Target: inositol monophosphatase 2-like, from Schizophora (the sequence may be one domain of it).
Target sequence: MTYNYTEKELKTYYDVALEQVNKCGQIFMEGYRKSKLDAKVKDAYWDFVTVYDVQIEQTLCQSLKAAFPESIFIGEEETSSTKNKMKLTDAPTWILDPIDGTTNFMHKLPFSAISLALTINKQLVMGVVYNPAANELYSAWKANGAYLNGQRIHVSGARKVCNTK
Starting binder, a minibinder of 82 residues: MNIKEAQKQVTDQAYEFAISMLKDKELTKEEKEELRKKIEEGVKEIFKKGYGDIKSIDDLTSKQLIQLAKFIIIALKVEAEN

Structure prediction before any mutation:
Amino acid sequence: MTYNYTEKELKTYYDVALEQVNKCGQIFMEGYRKSKLDAKVKDAYWDFVTVYDVQIEQTLCQSLKAAFPESIFIGEEETSSTKNKMKLTDAPTWILDPIDGTTNFMHKLPFSAISLALTINKQLVMGVVYNPAANELYSAWKANGAYLNGQRIHVSGARKVCNTK
Amino acid sequence: MNIKEAQKQVTDQAYEFAISMLKDKELTKEEKEELRKKIEEGVKEIFKKGYGDIKSIDDLTSKQLIQLAKFIIIALKVEAEN
């Protein structure tokens, strides 16, 4: 069974997701700043991360379900607390990691980023990785390219050749 | 199906997702190989931490799927930066 969607409908999912993730940046930064001011040790940091994980997840779940009632929402906190065996269906499915807080994150993303993905027909069709502290909102959606802060970015090749002569 | 074959199937599916995001840019052969390698590494990490029989993306748990989606997005970001 397949879920039919048009590129226009996918753009609507994408635009709403970007808006809602961007709004969560203010929530993220409020907690991030309070954690740096109030916490002397990383134990206090982990406590703040947990509270803001739940707040961001609840905010995104509420807004995305309101905009797309047919979609399924899977949050990191909800997944940890209930069931690990939920398999993908063909329905539009949001997958959220509200704060990608592992200390071993490999590249230039710091240990604090909001990550959101959408699958339709068990296929990944968009992704958003937002680091509010660095003001970096990366996104990509199927067949439409990758973006940084709303500006189209070209993956690699053009950058590598533009600095000749 | 053994684990190596399952890893390859999941890697192939995830690579197709990543490539499908890149509308206007044809990657070089080297860039495609690097992207696939990053995705393969993420899939192997999922299988190290995974439980049960995984034969395709359809078999991933919600936790495994969110990890895979994160790996794909990060791999796209890294390729855009380099």
Every structure and every ranking described here was computed; nothing was measured at the bench.

Step 1 made two substitutions in the starting design, L27V in a loop and N82H at the C-terminal end. The result ranked level with the starting design, which stayed the running best. Leu27 had packed against the target's Val155, and the shorter Val27 no longer held that contact. Asn82 had only grazed the target's Ser156, Arg159 and Lys160, and His82 settled on nothing. The contacts don't show why losing the Val155 contact cost so little.

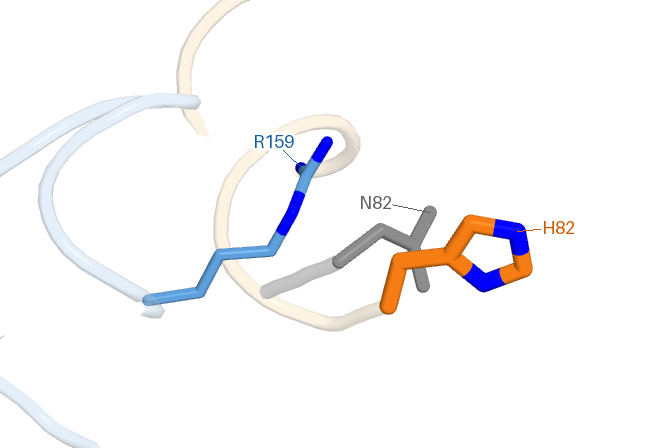
Close-up of N82H, with the old binder laid onto the new pose: old side chain gray, new one orange, the target's Arg159 blue. These views use one predicted model apiece and draw its polar contacts as dashes; the text counts only contacts that most of the models share.

Step 2 combined K25Q in a loop with L65M and I73L, both in helix 3. It ranked far higher than the starting design and became the running best. Lys25 had held no steady contact; Gln25 hydrogen-bonded through its side chain to the target's backbone at Ile153 and Val155 and lay against His154. Met65 kept Leu88 and Ile95 and added Thr119. Leu73 kept Gly127 and Val129 and added Val128, Ser139 and Ala140. A likely reason is that an uncharged amide can pair with exposed backbone, but the three substitutions came together and can't be ranked among themselves.

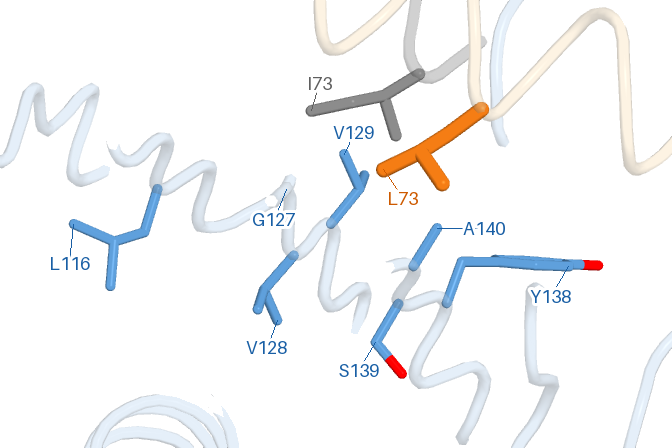
Close-up of I73L, with the target's Leu116, Gly127, Val128, Val129, Tyr138, Ser139 and Ala140.

Step 3 tried F17L in helix 1 with S62T and K77L in helix 3. This version ranked lower, and the step 2 design remained the running best. Phe17 had packed on the target's Leu124, Val125 and Lys142; Leu17 kept only Leu124. Thr62 held Ile74 and Ile95 and gained Leu88, while Leu77 kept Tyr138 and gained Ile153. Elsewhere, the binder's Asp24 lost its salt bridge with the target's Arg152, and Gln25 lost its bond to the Ile153 backbone. The smaller Leu17 probably covered less surface, though the drop belongs to the set.

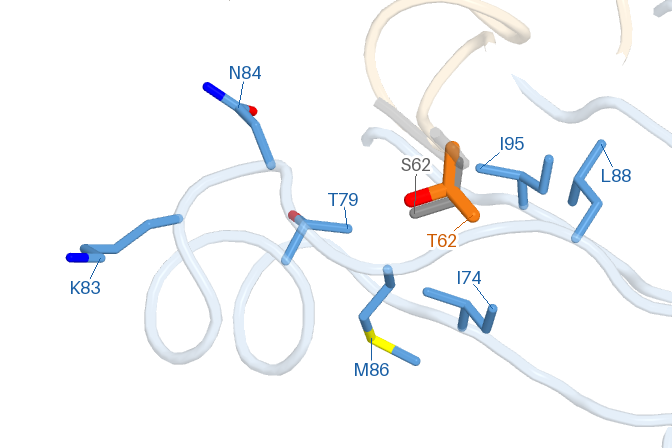
Close-up of S62T, with the target's Ile74, Thr79, Lys83, Asn84, Met86, Leu88 and Ile95.

Step 4 placed K23P and Q25Y in the loop after helix 1, and L73I in helix 3. The trio ranked far lower than the running best and was dropped. Pro23 still touched the target's Ala143, as Lys23 had. Tyr25 lost everything Gln25 had held: both hydrogen bonds to the target's backbone and the packing on His154. Ile73 kept Gly127 and Val129 and picked up Tyr138, but gave up Val128, Ser139 and Ala140. The Asp24 salt bridge with Arg152 went too. Tyr has no amide to stand in for Gln's, which probably accounts for part of the fall.

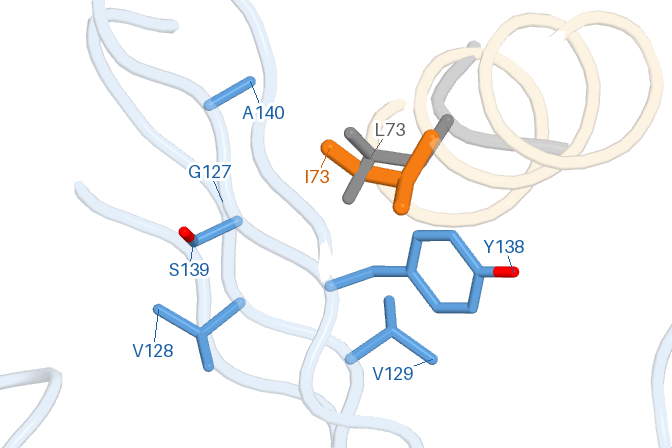
Close-up of L73I, with the target's Gly127, Val128, Val129, Tyr138, Ser139 and Ala140.

Step 5 changed two helix 3 positions, S62A and F71Y. The pair ranked higher and became the running best. Ala62 still packed on the target's Ile74 and Ile95, and its backbone now hydrogen-bonded with the backbone of Met86. Phe71 had made no steady contact, whereas Tyr71 lay against His107. That added aromatic contact may have helped, but the gain can't be divided between the two.

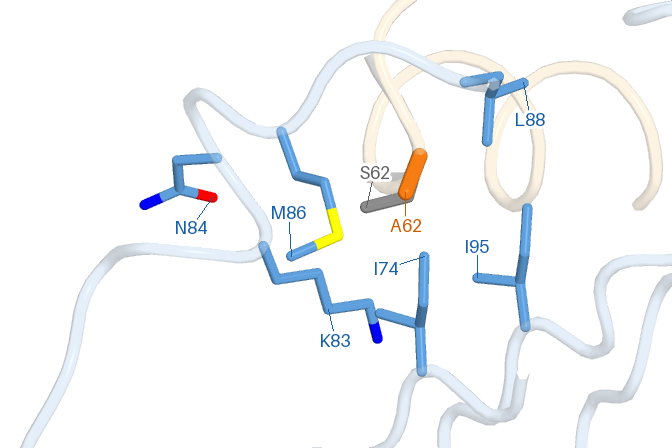
Close-up of S62A, with the target's Ile74, Lys83, Asn84, Met86, Leu88 and Ile95.

Step 6 paired M21V in helix 1 with A69L in helix 3. It ranked higher than the step 5 design and replaced it as the running best. Met21 had packed on the target's Ala140, Trp141, Lys142 and Gly145, and its backbone had bonded to Arg152. Val21 held Ala140 and Gly145, reached Ala146, and paired backbone to backbone with Gly145. Ala69 had touched Leu124; Leu69 packed instead on Ala117, Gly127 and Val129. The whole pose shifted, and the binder's Phe17 gained Met126 and Ala140. Leu69's larger greasy side chain plausibly helped fill that apolar patch, although neither substitution was tested alone.

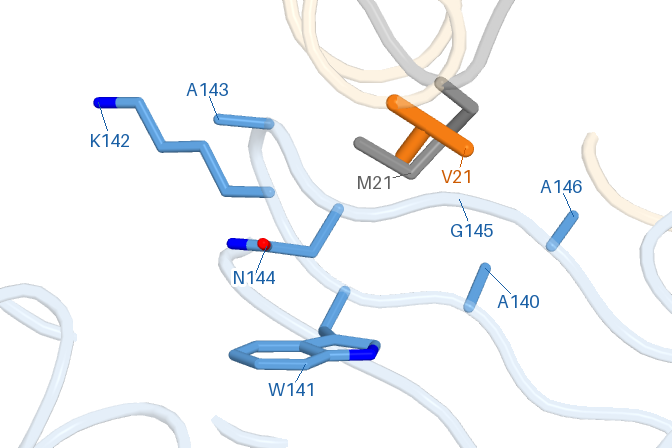
Close-up of M21V, with the target's Ala140, Trp141, Lys142, Ala143, Asn144, Gly145 and Ala146.

Step 7 introduced Q13F in helix 1, E26G in a loop and I74M in helix 3. Its rank was level with the running best, which was kept. Gln13 had touched nothing steadily, while Phe13 packed on the target's Gln123 and Leu124. The backbone hydrogen bond from position 26 moved from Ser156 to Arg159. Position 74 had no steady contact with either residue. The binder's Ile57 lost its hold on Gln123, which may have offset what Phe13 gained there.

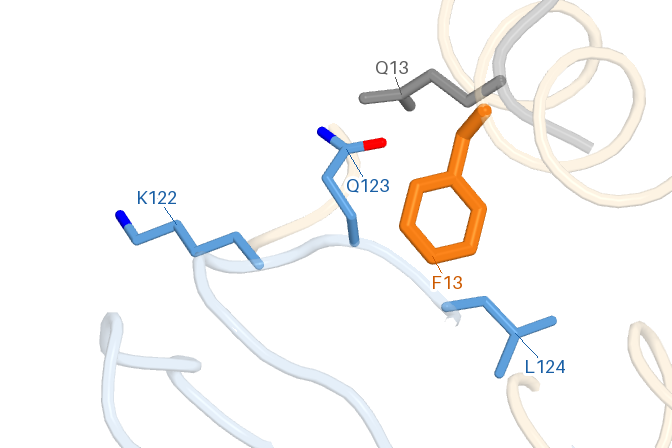
Close-up of Q13F, with the target's Lys122, Gln123 and Leu124.

Step 8 carried K23R in a loop, with A62N and E79L in helix 3. The outcome was again level, and the step 6 design stayed the running best. Arg23 only brushed the target's Ala143, where Lys23 had packed. Ala62 had rested on Glu78, Thr79 and Met86; Asn62 kept Thr79 alone but hydrogen-bonded to it and to the backbone of Leu96. Leu79 packed on Val155 just as Glu79 had. New polar bonds at position 62 perhaps made up for the lost packing.

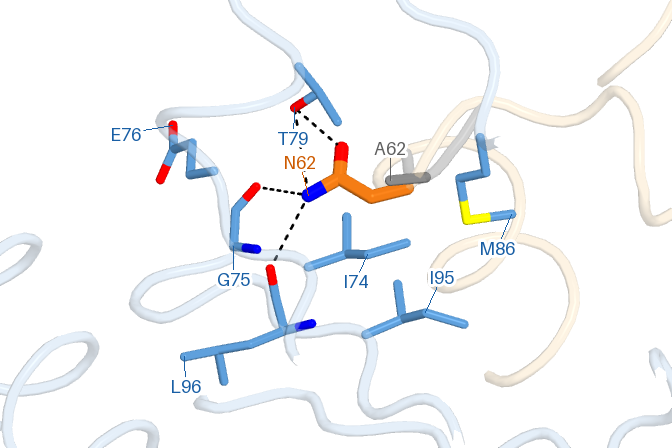
Close-up of A62N, with the target's Ile74, Gly75, Glu76, Thr79, Met86, Ile95 and Leu96.

Step 9 tested D24N in a loop together with M65I and L73I in helix 3. The set ranked lower, so nothing was carried forward. Asp24 had formed a salt bridge with the target's Arg152, and Asn24 made no steady contact. Ile65 traded Met86 for Leu88 and Thr119 while keeping Ile95. Ile73 kept Val129 and added Tyr138. Away from these sites, the binder's Leu60 lost its backbone pairing with Met86. Asn carries no charge to answer Arg152, which is one plausible part of the decline.

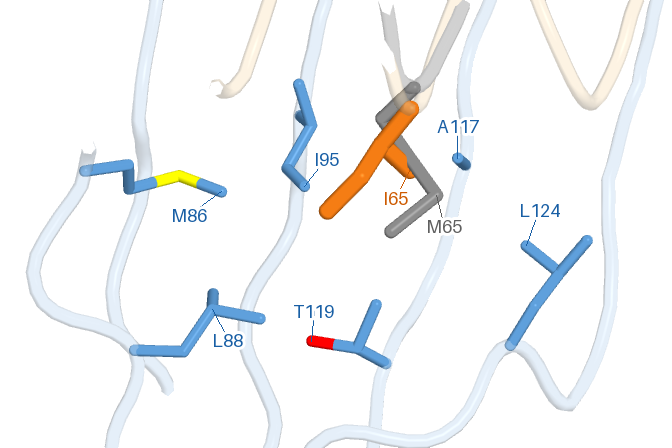
Close-up of M65I, with the target's Met86, Leu88, Ile95, Ala117, Thr119 and Leu124.

Step 10 took E26G and I74M without Q13F. The design ranked level with the running best, which stayed in place. Glu26's backbone had hydrogen-bonded to the target's Ser156; Gly26 made no steady contact. Neither Ile74 nor Met74 reached the target steadily. The binder's Glu31 gained a salt bridge with Arg159, while Ile57 again lost Gln123. That new charge pair may have balanced the losses.

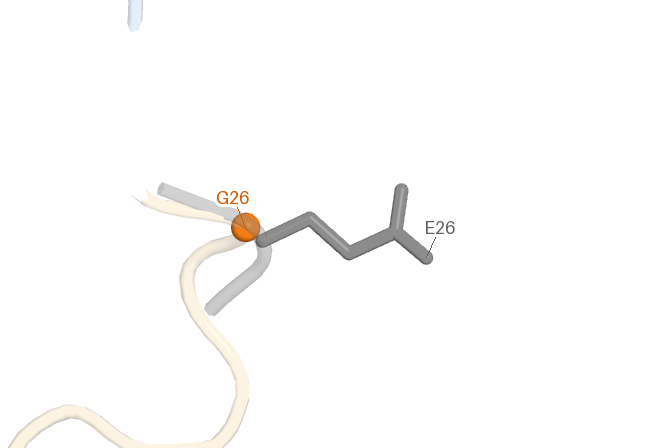
Close-up of E26G as modelled in step 10, with no target residue close enough to be drawn.

Step 11 joined E26G to E34Q, which lies in helix 2. Once more the rank was level and the running best unchanged. The backbone bond from position 26 to the target's Ser156 disappeared, and position 34 had no steady contact before or after. Asp24's salt bridge with Arg152 was also lost. The contacts don't explain why these losses left the rank where it was.

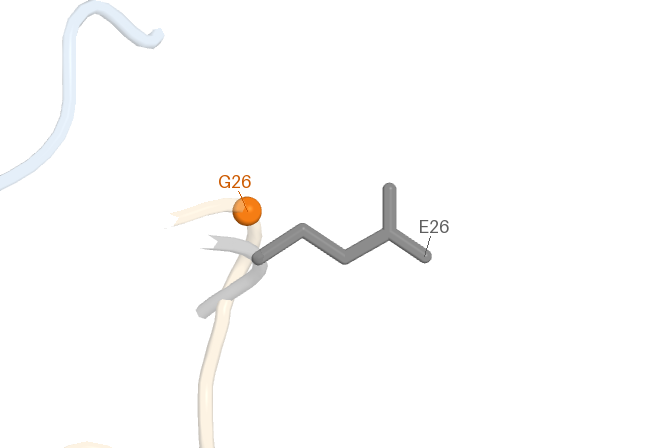
Close-up of E26G as modelled in step 11, with no target residue close enough to be drawn.

Step 12 brought together E26G, L76I and E79L, the last two in helix 3. This combination ranked higher and became the running best. Gly26 only grazed the target's Ser156. Leu76 had skimmed Ala146, Ile153 and Val155, whereas Ile76 packed on Ala146. Leu79 stayed on Val155, and Gln25 gained packing on Val155 and a hydrogen bond from its own backbone to Ser156. An uncharged Leu probably suits Val155 better than Glu does, yet E79L had ranked level in other company, so the gain belongs to the combination.

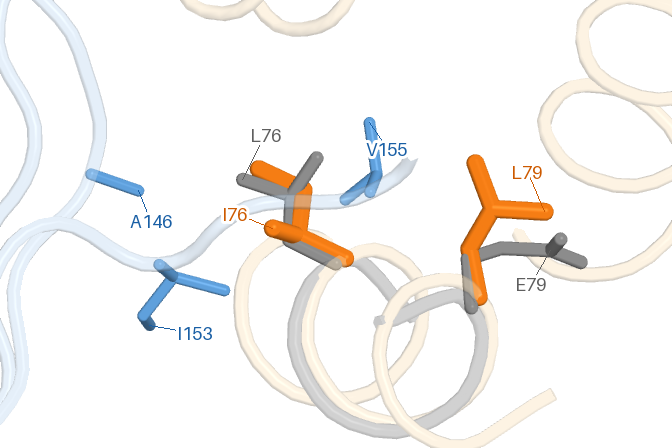
Close-up of L76I and E79L, with the target's Ala146, Ile153 and Val155.

Step 13 put Q25M in the loop, and A62D and L73E in helix 3. It ranked lower, leaving the step 12 design as the running best. Met25 packed on the target's Arg152, His154 and Val155 but lost Gln25's hydrogen bonds to the backbone of Ile153 and Val155, as well as the one from its own backbone to Ser156. Asp62 kept Met86 and lost Glu78 and Thr79. Glu73 still lay on Val129 and added Tyr138. Met has no amide to replace Gln's bonds, a likely contributor among the three.

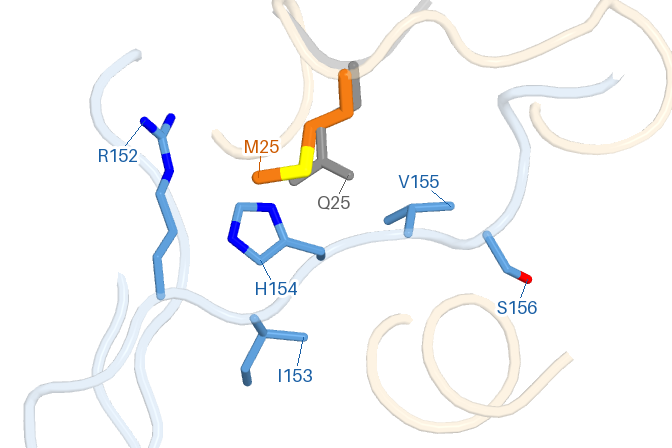
Close-up of Q25M, with the target's Arg152, Ile153, His154, Val155 and Ser156.

Step 14 changed K29E and E31Q in helix 2, plus I72T in helix 3. The rank came out level, and the running best stood. Position 29 had no steady contact with either charge. Glu31 had packed on the target's Ser156, while Gln31 merely grazed Val155. Ile72's faint touch on Leu124 vanished with Thr72. Most of these side chains sat at the margin, which may be why the rank held.

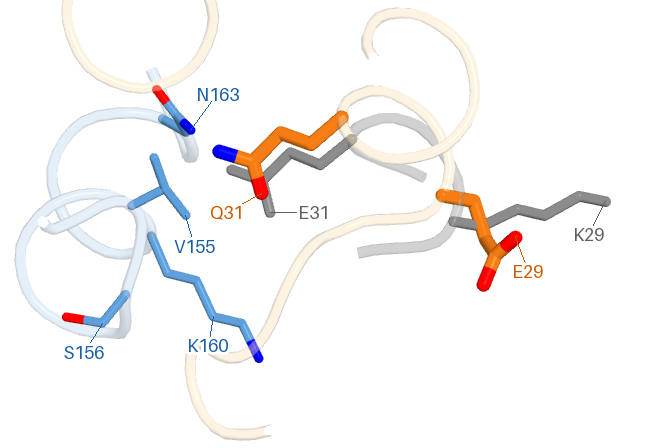
Close-up of E31Q and K29E, with the target's Val155, Ser156, Lys160 and Asn163.

Step 15 combined K38Y in helix 2 with L73I and K77V in helix 3. It too ranked level, and the substitutions were not kept. Position 38 touched nothing steadily either way. Ile73 held the target's Val129 and added Tyr138; Val77 kept Tyr138 and gained Met106. The binder's Lys70 and Ile74 both reached Phe105, but Asp58 lost its salt bridge with Lys122. New apolar packing may have offset that lost charge pair.

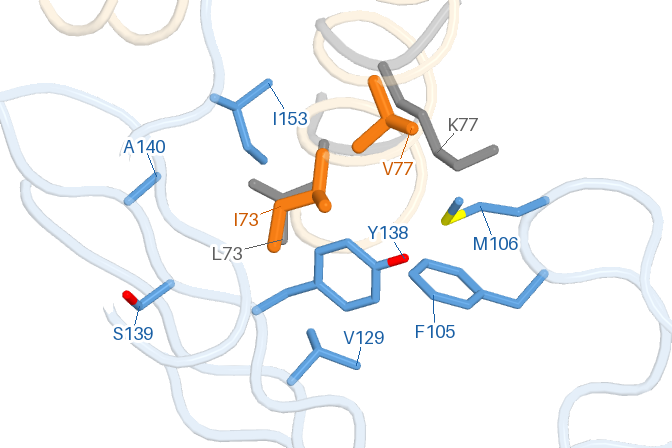
Close-up of L73I and K77V, with the target's Phe105, Met106, Val129, Tyr138, Ser139, Ala140 and Ile153.

The step 12 design was therefore the overall best, ranking far higher than the starting design.
Final binder: MNIKEAQKQVTDQAYEFAISVLKDQGLTKEEKEELRKKIEEGVKEIFKKGYGDIKSIDDLTAKQMIQLLKYILIAIKVLAEN

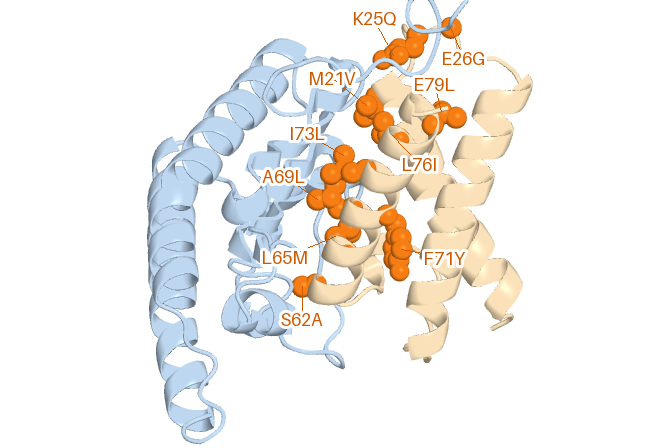
The whole final complex, with the target pale blue, the binder pale orange, and the side chains that differ from the start shown as orange spheres.

Taken together, the predictions favored a binder that lays greasy side chains from helices 1 and 3 over the target's apolar strands and uses the loop after helix 1 for polar contacts. At the binder's position 17, Phe covered the target's Leu124 to Met126 stretch, and the one set that shortened it to Leu ranked lower. Val21 and Leu69 arrived together in a higher-ranking step, so both are worth keeping as a pair. Leu was the favored residue at 73: Ile appeared in sets that ranked far lower, lower and level, and Glu in one that ranked lower. Met65 came in with a large gain, and Ile there went with a drop.

Position 25 wanted a side chain that can hydrogen-bond to the backbone of the target's Ile153 and Val155. Gln did so, while the sets carrying Tyr or Met ranked lower. Asp24 could pair with the target's Arg152, but that bridge also vanished in a level design, so it looks helpful rather than essential. Asp58 faced Lys122 and was never substituted. Position 62 favored small Ala; Asn was tolerated, and Thr and Asp came in lower-ranking sets. Leu79 beside Val155 was tolerated once and part of a gain once.

Positions 13, 26, 29, 34, 38 and 74 accepted their substitutions without a predicted penalty, which makes them places to adjust other properties. The things to avoid are trimming Phe17, giving up Gln25's amide, and putting a negative charge at position 73, each with the caution that these substitutions were only tried in company.